Nanobody design against a SnoaL-like domain-containing protein

The target was a SnoaL-like domain-containing protein from Candidatus Marinimicrobia.

Target sequence: MTPIRMARVETGVRVIIQLIECFNRHDADKMTDLFSENVTLDDFSGSTYTGRDSVVVFFSEIFQKNPEMILETEELVGYGYRCTLRWNIKQDKKSDVSHCKRGLTLFLVRGDQICEINSYAKLRLRD

Starting nanobody, numbered sequentially along the chain: DVQLVESGGGLVQPGGSLRLSCAASESISTRFASAWYRQGPGEQRELVAVIFSGGGTWYADSVKGRFTISRDNAKNMVYLLMSNLRPEDTAVYYCNRGFDDPWGQGTQVTVSS

Modelled complex:
């Protein structure tokens, strides 16, 4: 394996780490540089966003509506161009289990930029 | 901004162990990841280990099973415990919280017989 290929794999993980930091700073402006021009995002509610500006607006609106929200990383695994992030999102001080979301996001990273974001949240079944 | 100061490097024989420390100039929020990077002679800086806000960790394949990252928020410290060191681990080691913090001077680790 060449040094360029090894650097590419670690670059993908580094880009996702930067995204997580931007998320927890609620800094959608700095996220702009992490996305490819034609990035796509499928959020866990089933909505699809296409293009860098649309995805940045998505995050900006989430931060505005959820000023205390944080994402906790449970696991980040990368190989090739793919990264898998397992996460837990807390939206406020109230630690109601029904308001904490857990999920998984798959990323495609090429050329130091995120090209695809596919998020899946764990379904909570009410009894 | 937070200033980060690395320490704990030194000369060690193959198979040996070292614990690196990273002191932050002010309290570190658990919302942010902390990471160790290294740069060998003539090489680019590479990501070695990460500890995330939720306590999860990530390790480069070259160090997995040998290195352990940990954090003590009460002391504003991040640690890298390096075990079973190899000559290939020789590098200057840096701690950082991603792209926002300035790089420190690092701490030299040399693994040689």
């Amino acid at each position: 394996m060449t040094p360029i290929r090894m650097a590419r794999v670690e670059t993908g993980v580094r880009v996702i780490i930067q995204l997580i930091e931007c998320f927890n700073r609620h800094d959608a402006d700095k996220m702009t540089d992490l996305f490819s021009e034609n990035v796509t995002l499928d959020d866990f509610s089933g909505s699809t966003y296409t293009g860098r500006d649309s995805v940045v607006v998505f995050f900006s609106e989430i931060f505005q509506k959820n000023p205390e929200m944080i994402l906790e990383t449970e696991e980040l695994v990368g190989y090739g161009y793919r990264c898998t992030l397992r996460w837990n999102i807390k939206q406020d001080k109230k630690s109601d289990v029904s308001h904490c979301k857990r999920g998984l996001t798959l990323f495609l990273v090429r050329g130091d930029q995120i090209c695809e974001i596919n998020s899946y949240a764990k379904l909570r079944l009410r009894d | 901004d937070v200033q980060l100061v690395e320490s704990g490097g030194g000369l060690v024989q193959p198979g040996g162990s070292l614990r690196l420390s990273c002191a932050a100039s002010e309290s570190i929020s658990t919302r942010f990841a902390s990471a160790w990077y290294r740069q060998g002679p003539g090489e680019q800086r590479e990501l070695v280990a990460v500890i995330f806000s939720g306590g999860g960790t990530w390790y480069a394949d070259s160090v997995k099973g040998r290195f352990t990252i940990s954090r003590d928020n009460a002391k504003n410290m991040v640690y890298l415990l390096m075990s079973n060191l190899r000559p290939e681990d020789t590098a200057v080691y840096y701690c950082n919280r991603g792209f926002d913090d300035p790089w420190g001077q690092g701490t030299q680790v040399t693994v040689s017989s």

Every structure and binding outcome here was computed, and none was measured.

1. The takeaway for G54→M was that predicted binding deteriorated. In the parent sequence, G54 in CDR2 only grazed the target's E72 and T73, and with methionine there the binder could not be placed reliably. The loop may have needed glycine's small size or backbone freedom more than it needed extra contact.

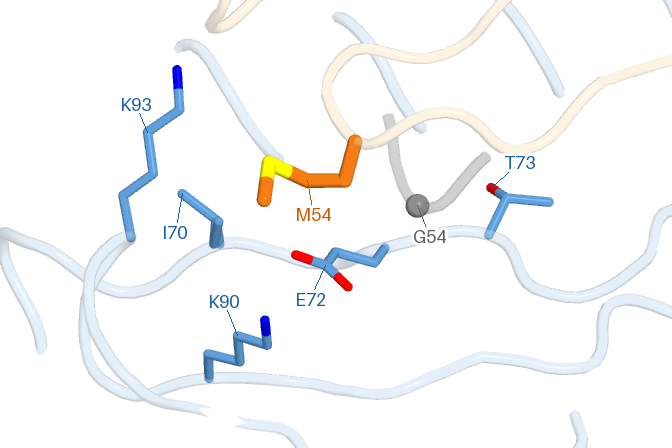
G54→M near target I70, E72 and T73, with the old side chain gray, the new one orange and target residues blue. Here and below, any dashes link polar atoms that lie close in one sampled model; the text follows the consensus of the predictions, so the two can differ.

2. For R31→N in CDR1, the predicted call was reduced binding. R31 had rested against target I70 and hydrogen-bonded with target N24, involving the backbone of each partner. The mutant had no dependable docking position, so the contacts could not show whether losing arginine or introducing asparagine was responsible.

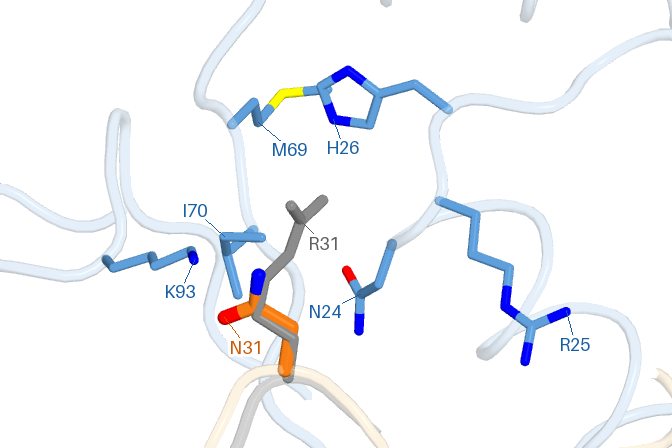
R31→N with target N24, R25, H26 and I70.

3. Modelled binding after R31→G was about the same. Glycine gave up the contact with target I70 but kept its own backbone hydrogen bond to N24, while binder F99 gained packing against target R14 and I17. The arginine side chain thus seemed dispensable, suggesting that asparagine had brought a problem of its own. The parent sequence kept R31.

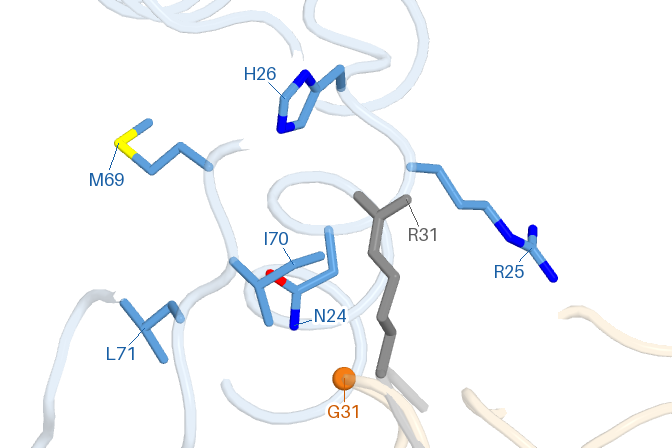
R31→G beside target N24, M69 and I70.

4. In the prediction, S53→T in CDR2 appeared to boost binding. Serine had hydrogen-bonded to the backbone of target L71, whereas threonine paired its own backbone with that of T73. Binder R31 also gained a hydrogen bond to target H26. The loop may have settled better along the target's strand, and the edit was carried forward.

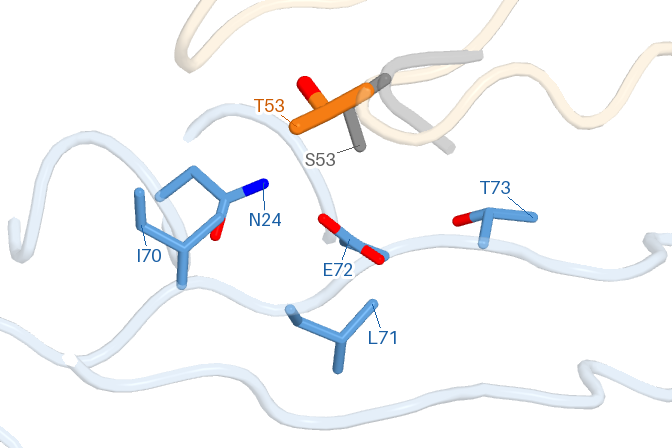
S53→T alongside target L71, E72 and T73.

5. The short version for F52→Y was that much worse binding was expected. F52 in CDR2 had nestled against target I17, I20, T73 and L76, a largely nonpolar patch spanning helix and strand. The mutant gave no convincing complex. Tyrosine adds only a hydroxyl, which may have lacked either room or a hydrogen-bond partner there.

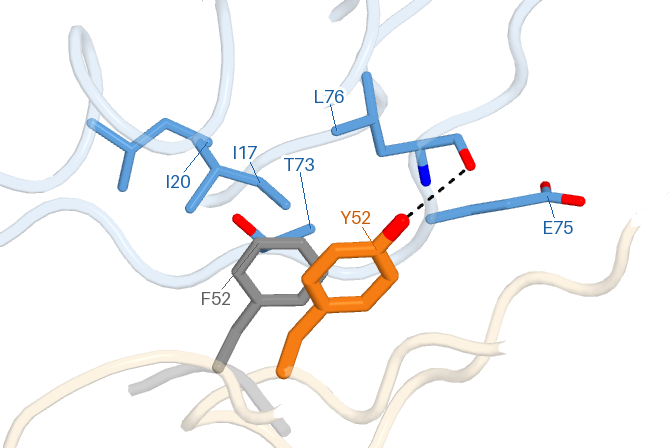
F52→Y among target I17, I20, T73 and L76.

6. For G54→R, the upshot was a steep deterioration in predicted binding. Glycine had only brushed target E72, and the mutant's placement was uncertain. An arginine near a glutamate might have promised a salt bridge, but, as with methionine, accommodating a long side chain in this loop probably cost too much.

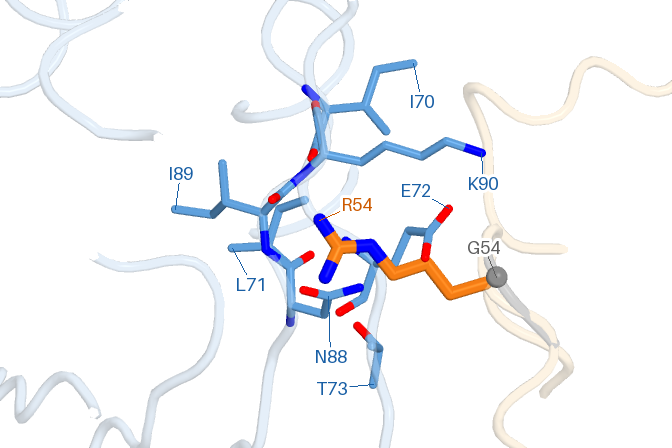
G54→R laid onto the parent sequence's pose, near target E72, T73 and K90.

7. The computed call on F99→S in CDR3 was greatly reduced binding. The phenylalanine ring had lain against Q18 and E21 on the target's helix, and no reliable binding arrangement emerged with serine. Even polar residues offer aliphatic stems to pack against, and serine was plausibly too short and polar to cover them.

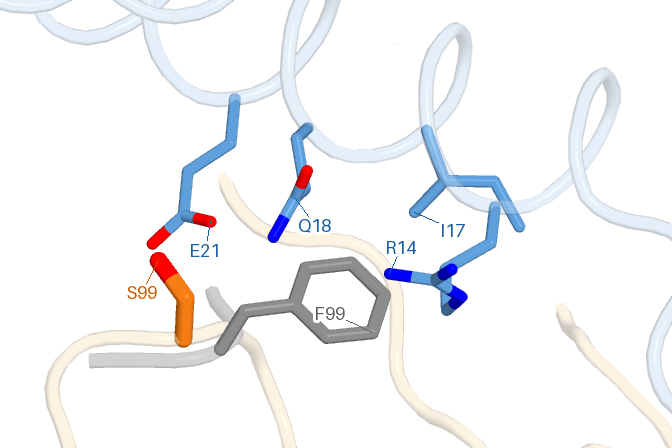
F99→S facing target R14, I17, Q18 and E21.

8. After T53→L, predicted binding was roughly unchanged. Leucine leaned on target I70 and E72 in place of threonine's backbone bond with T73, and binder A33 lost its backbone hydrogen bond to target E21. The added packing may have just offset the lost bonds. The parent sequence retained T53.

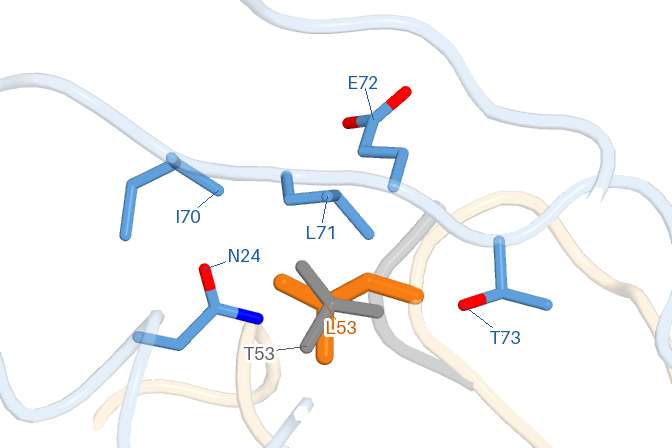
T53→L next to target I70, E72 and T73.

9. As modelled, F52→V appeared to compromise binding severely. Where phenylalanine had covered target I17, I20, T73 and L76, the valine mutant yielded no trustworthy interface. Valine is nonpolar but short and branched, so hydrophobicity alone seemed insufficient without the reach and flat face of the ring.

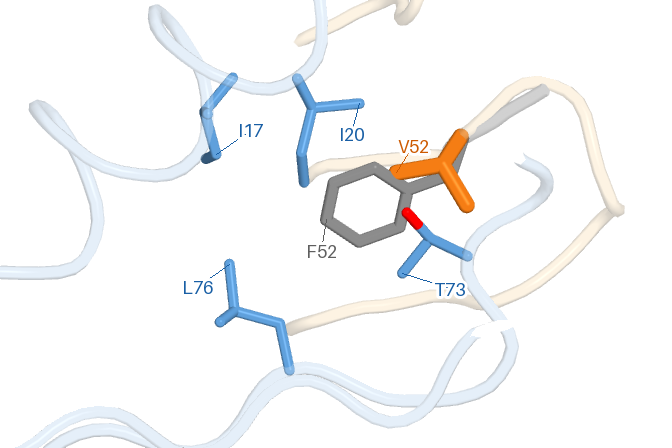
F52→V superimposed on the parent sequence's pose, with target I17, I20, T73 and L76.

10. In short, G54→Q was predicted to bind far worse. Glycine's slight touch on target E72 gave way to a complex that could not be modelled with confidence. Nonpolar, charged and neutral polar replacements had now all fared poorly, pointing toward a constraint of space or backbone shape.

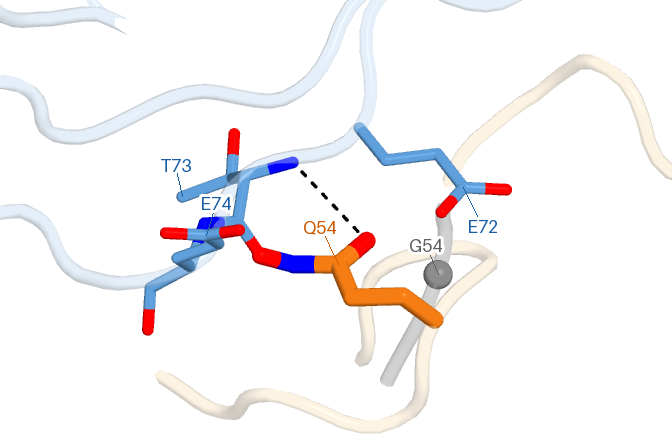
G54→Q near target E72, T73 and E74.

11. The takeaway for F32→Y in CDR1 was that predicted binding improved. Phenylalanine had contacted target E21 and R25, while tyrosine lay against R25 alone. A hydroxyl might suit this charged patch while preserving the aromatic ring, but no new hydrogen bond appeared, and the contacts did not explain the gain. Y32 joined T53 in the parent sequence.

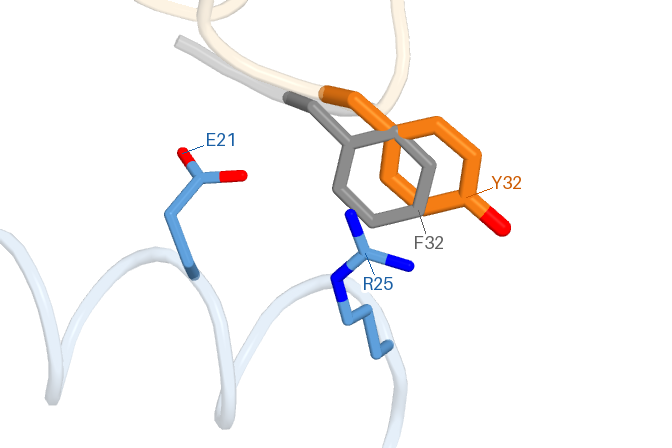
F32→Y beside target E21 and R25.

12. For T53→A, the predicted call was enhanced binding. In the model of the updated parent sequence, T53 sat against target I70 and no longer showed its backbone pairing with T73. Alanine restored that hydrogen bond. Because the bond uses no side-chain atoms, a compact residue may simply have helped the backbones meet. A53 was carried forward with Y32.

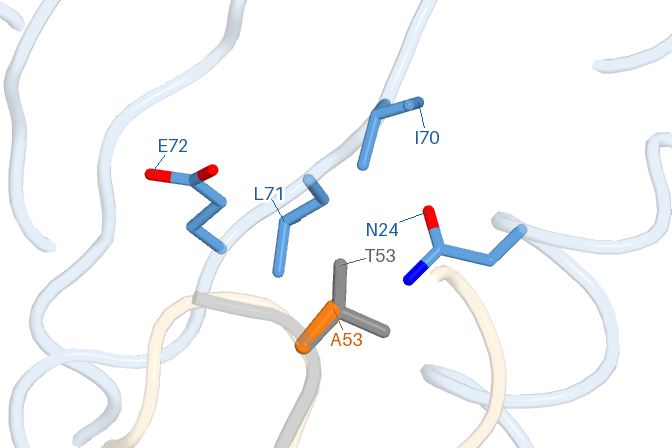
T53→A with target I70, L71 and E72.

13. Computed binding after G98→H in CDR3 was weaker. Glycine had scarcely reached target R25, whereas histidine both packed against it and hydrogen-bonded to it. However, binder F99 lost its own contact with R25, and binder A33 lost its backbone bond to target E21. The local gain seemed to cost more elsewhere, and G98 stayed.

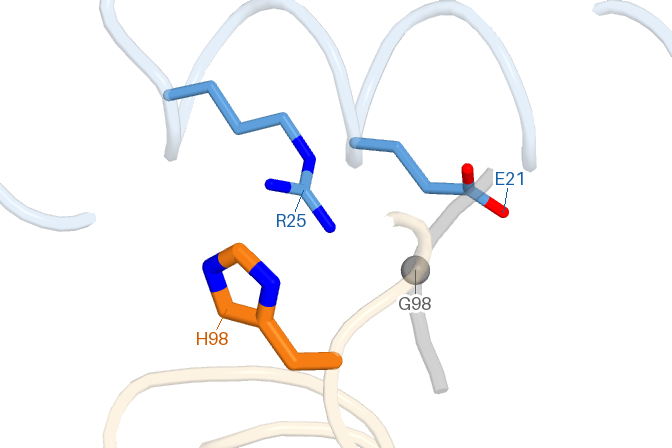
G98→H next to target E21 and R25.

14. In the prediction, A53→K appeared to compromise binding badly. Alanine had paired with the backbone of target T73, but the lysine mutant found no well-defined placement. Leucine had been tolerated here, so bulk alone was an unlikely cause. Lysine's charge or greater length may have been hard to fit against the strand.

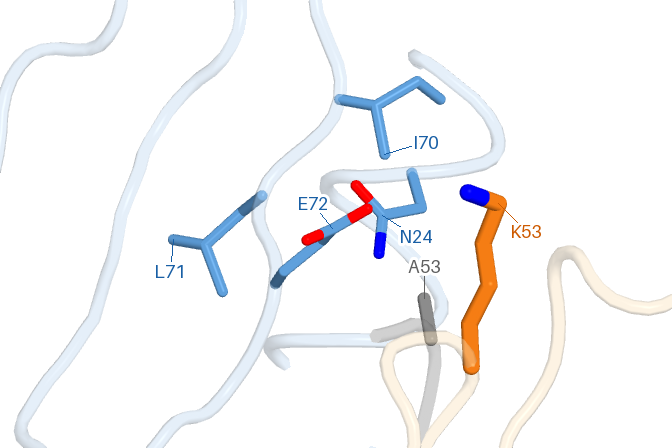
A53→K near target N24, I70, L71 and E72.

15. The short version for F99→M was that little change in binding was expected. In this parent sequence F99 touched target E21, C22, R25 and K30, and methionine kept the contacts with C22 and K30. Set beside the serine mutant, this suggested that nonpolar bulk mattered more than aromaticity. F99 was retained.

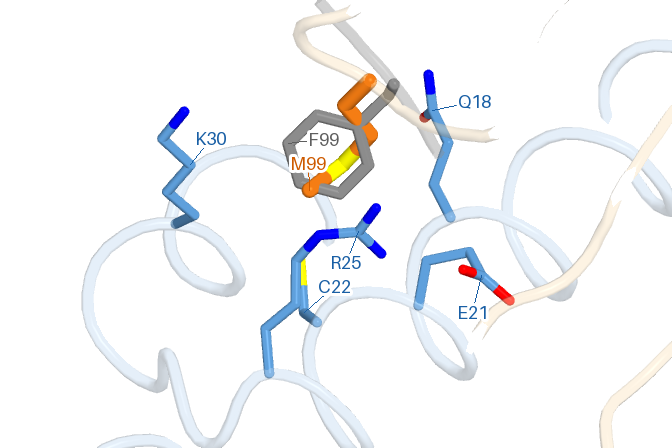
F99→M among target E21, C22, R25 and K30.

16. For F52→W, the upshot was that predicted binding deteriorated sharply. Phenylalanine had fitted against target I17, I20 and T73, and with tryptophan no credible docking remained. Larger, smaller and more polar replacements had all done far worse, implying a patch closely matched to a plain phenyl ring.

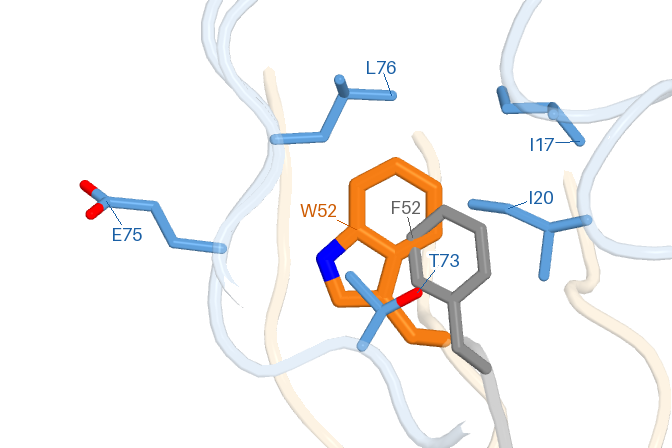
F52→W facing target I17, I20, T73 and L76.

The best design overall was mutant 12, which differed from the start by F32→Y and S53→A, the latter reached through threonine. Its predicted binding was far better than that of the starting nanobody, although the interface was modelled with only moderate confidence.

Final sequence: DVQLVESGGGLVQPGGSLRLSCAASESISTRYASAWYRQGPGEQRELVAVIFAGGGTWYADSVKGRFTISRDNAKNMVYLLMSNLRPEDTAVYYCNRGFDDPWGQGTQVTVSS

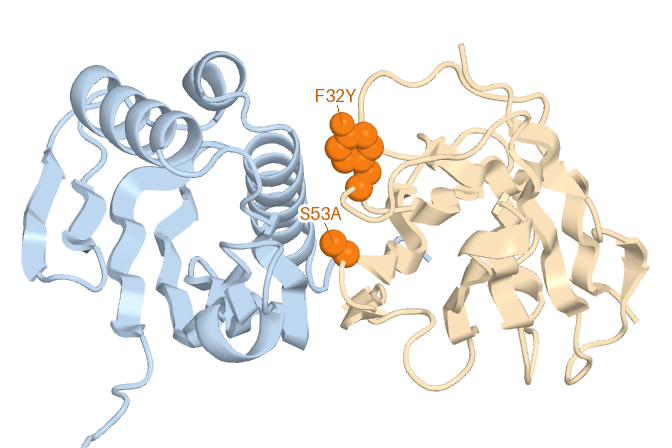
The whole final complex, with the target pale blue, the binder pale orange and the side chains from F32→Y and S53→A as orange spheres.

In CDR2, the predictions favored phenylalanine at binder position 52, set against target I17, I20 and T73. Nearby, the backbones of binder A53 and G56 hydrogen-bonded with that of target T73. Alanine was the preferred residue among those tried at 53, and glycine at 54. Binder W58 covered target E10, V13 and I17, although it was never varied.

In CDR1, they favored tyrosine at 32, against target N24 and R25, flanked by backbone bonds from binder R31 to target N24 and from binder A33 to target E21. Glycine had served about as well as arginine at 31 in the starting design. In CDR3, they favored a sizeable nonpolar residue at 99, either phenylalanine or methionine, against target C22 and K30. The unedited binder D100 added a salt bridge to K30.

The predictions argued against resizing F52 or adding a hydroxyl to it, long side chains at 54, lysine at 53, asparagine at 31, histidine at 98 and serine at 99. Overall, they favored closely fitted nonpolar side chains, with small neighbors that probably left the binder's backbone free to hydrogen-bond to the target.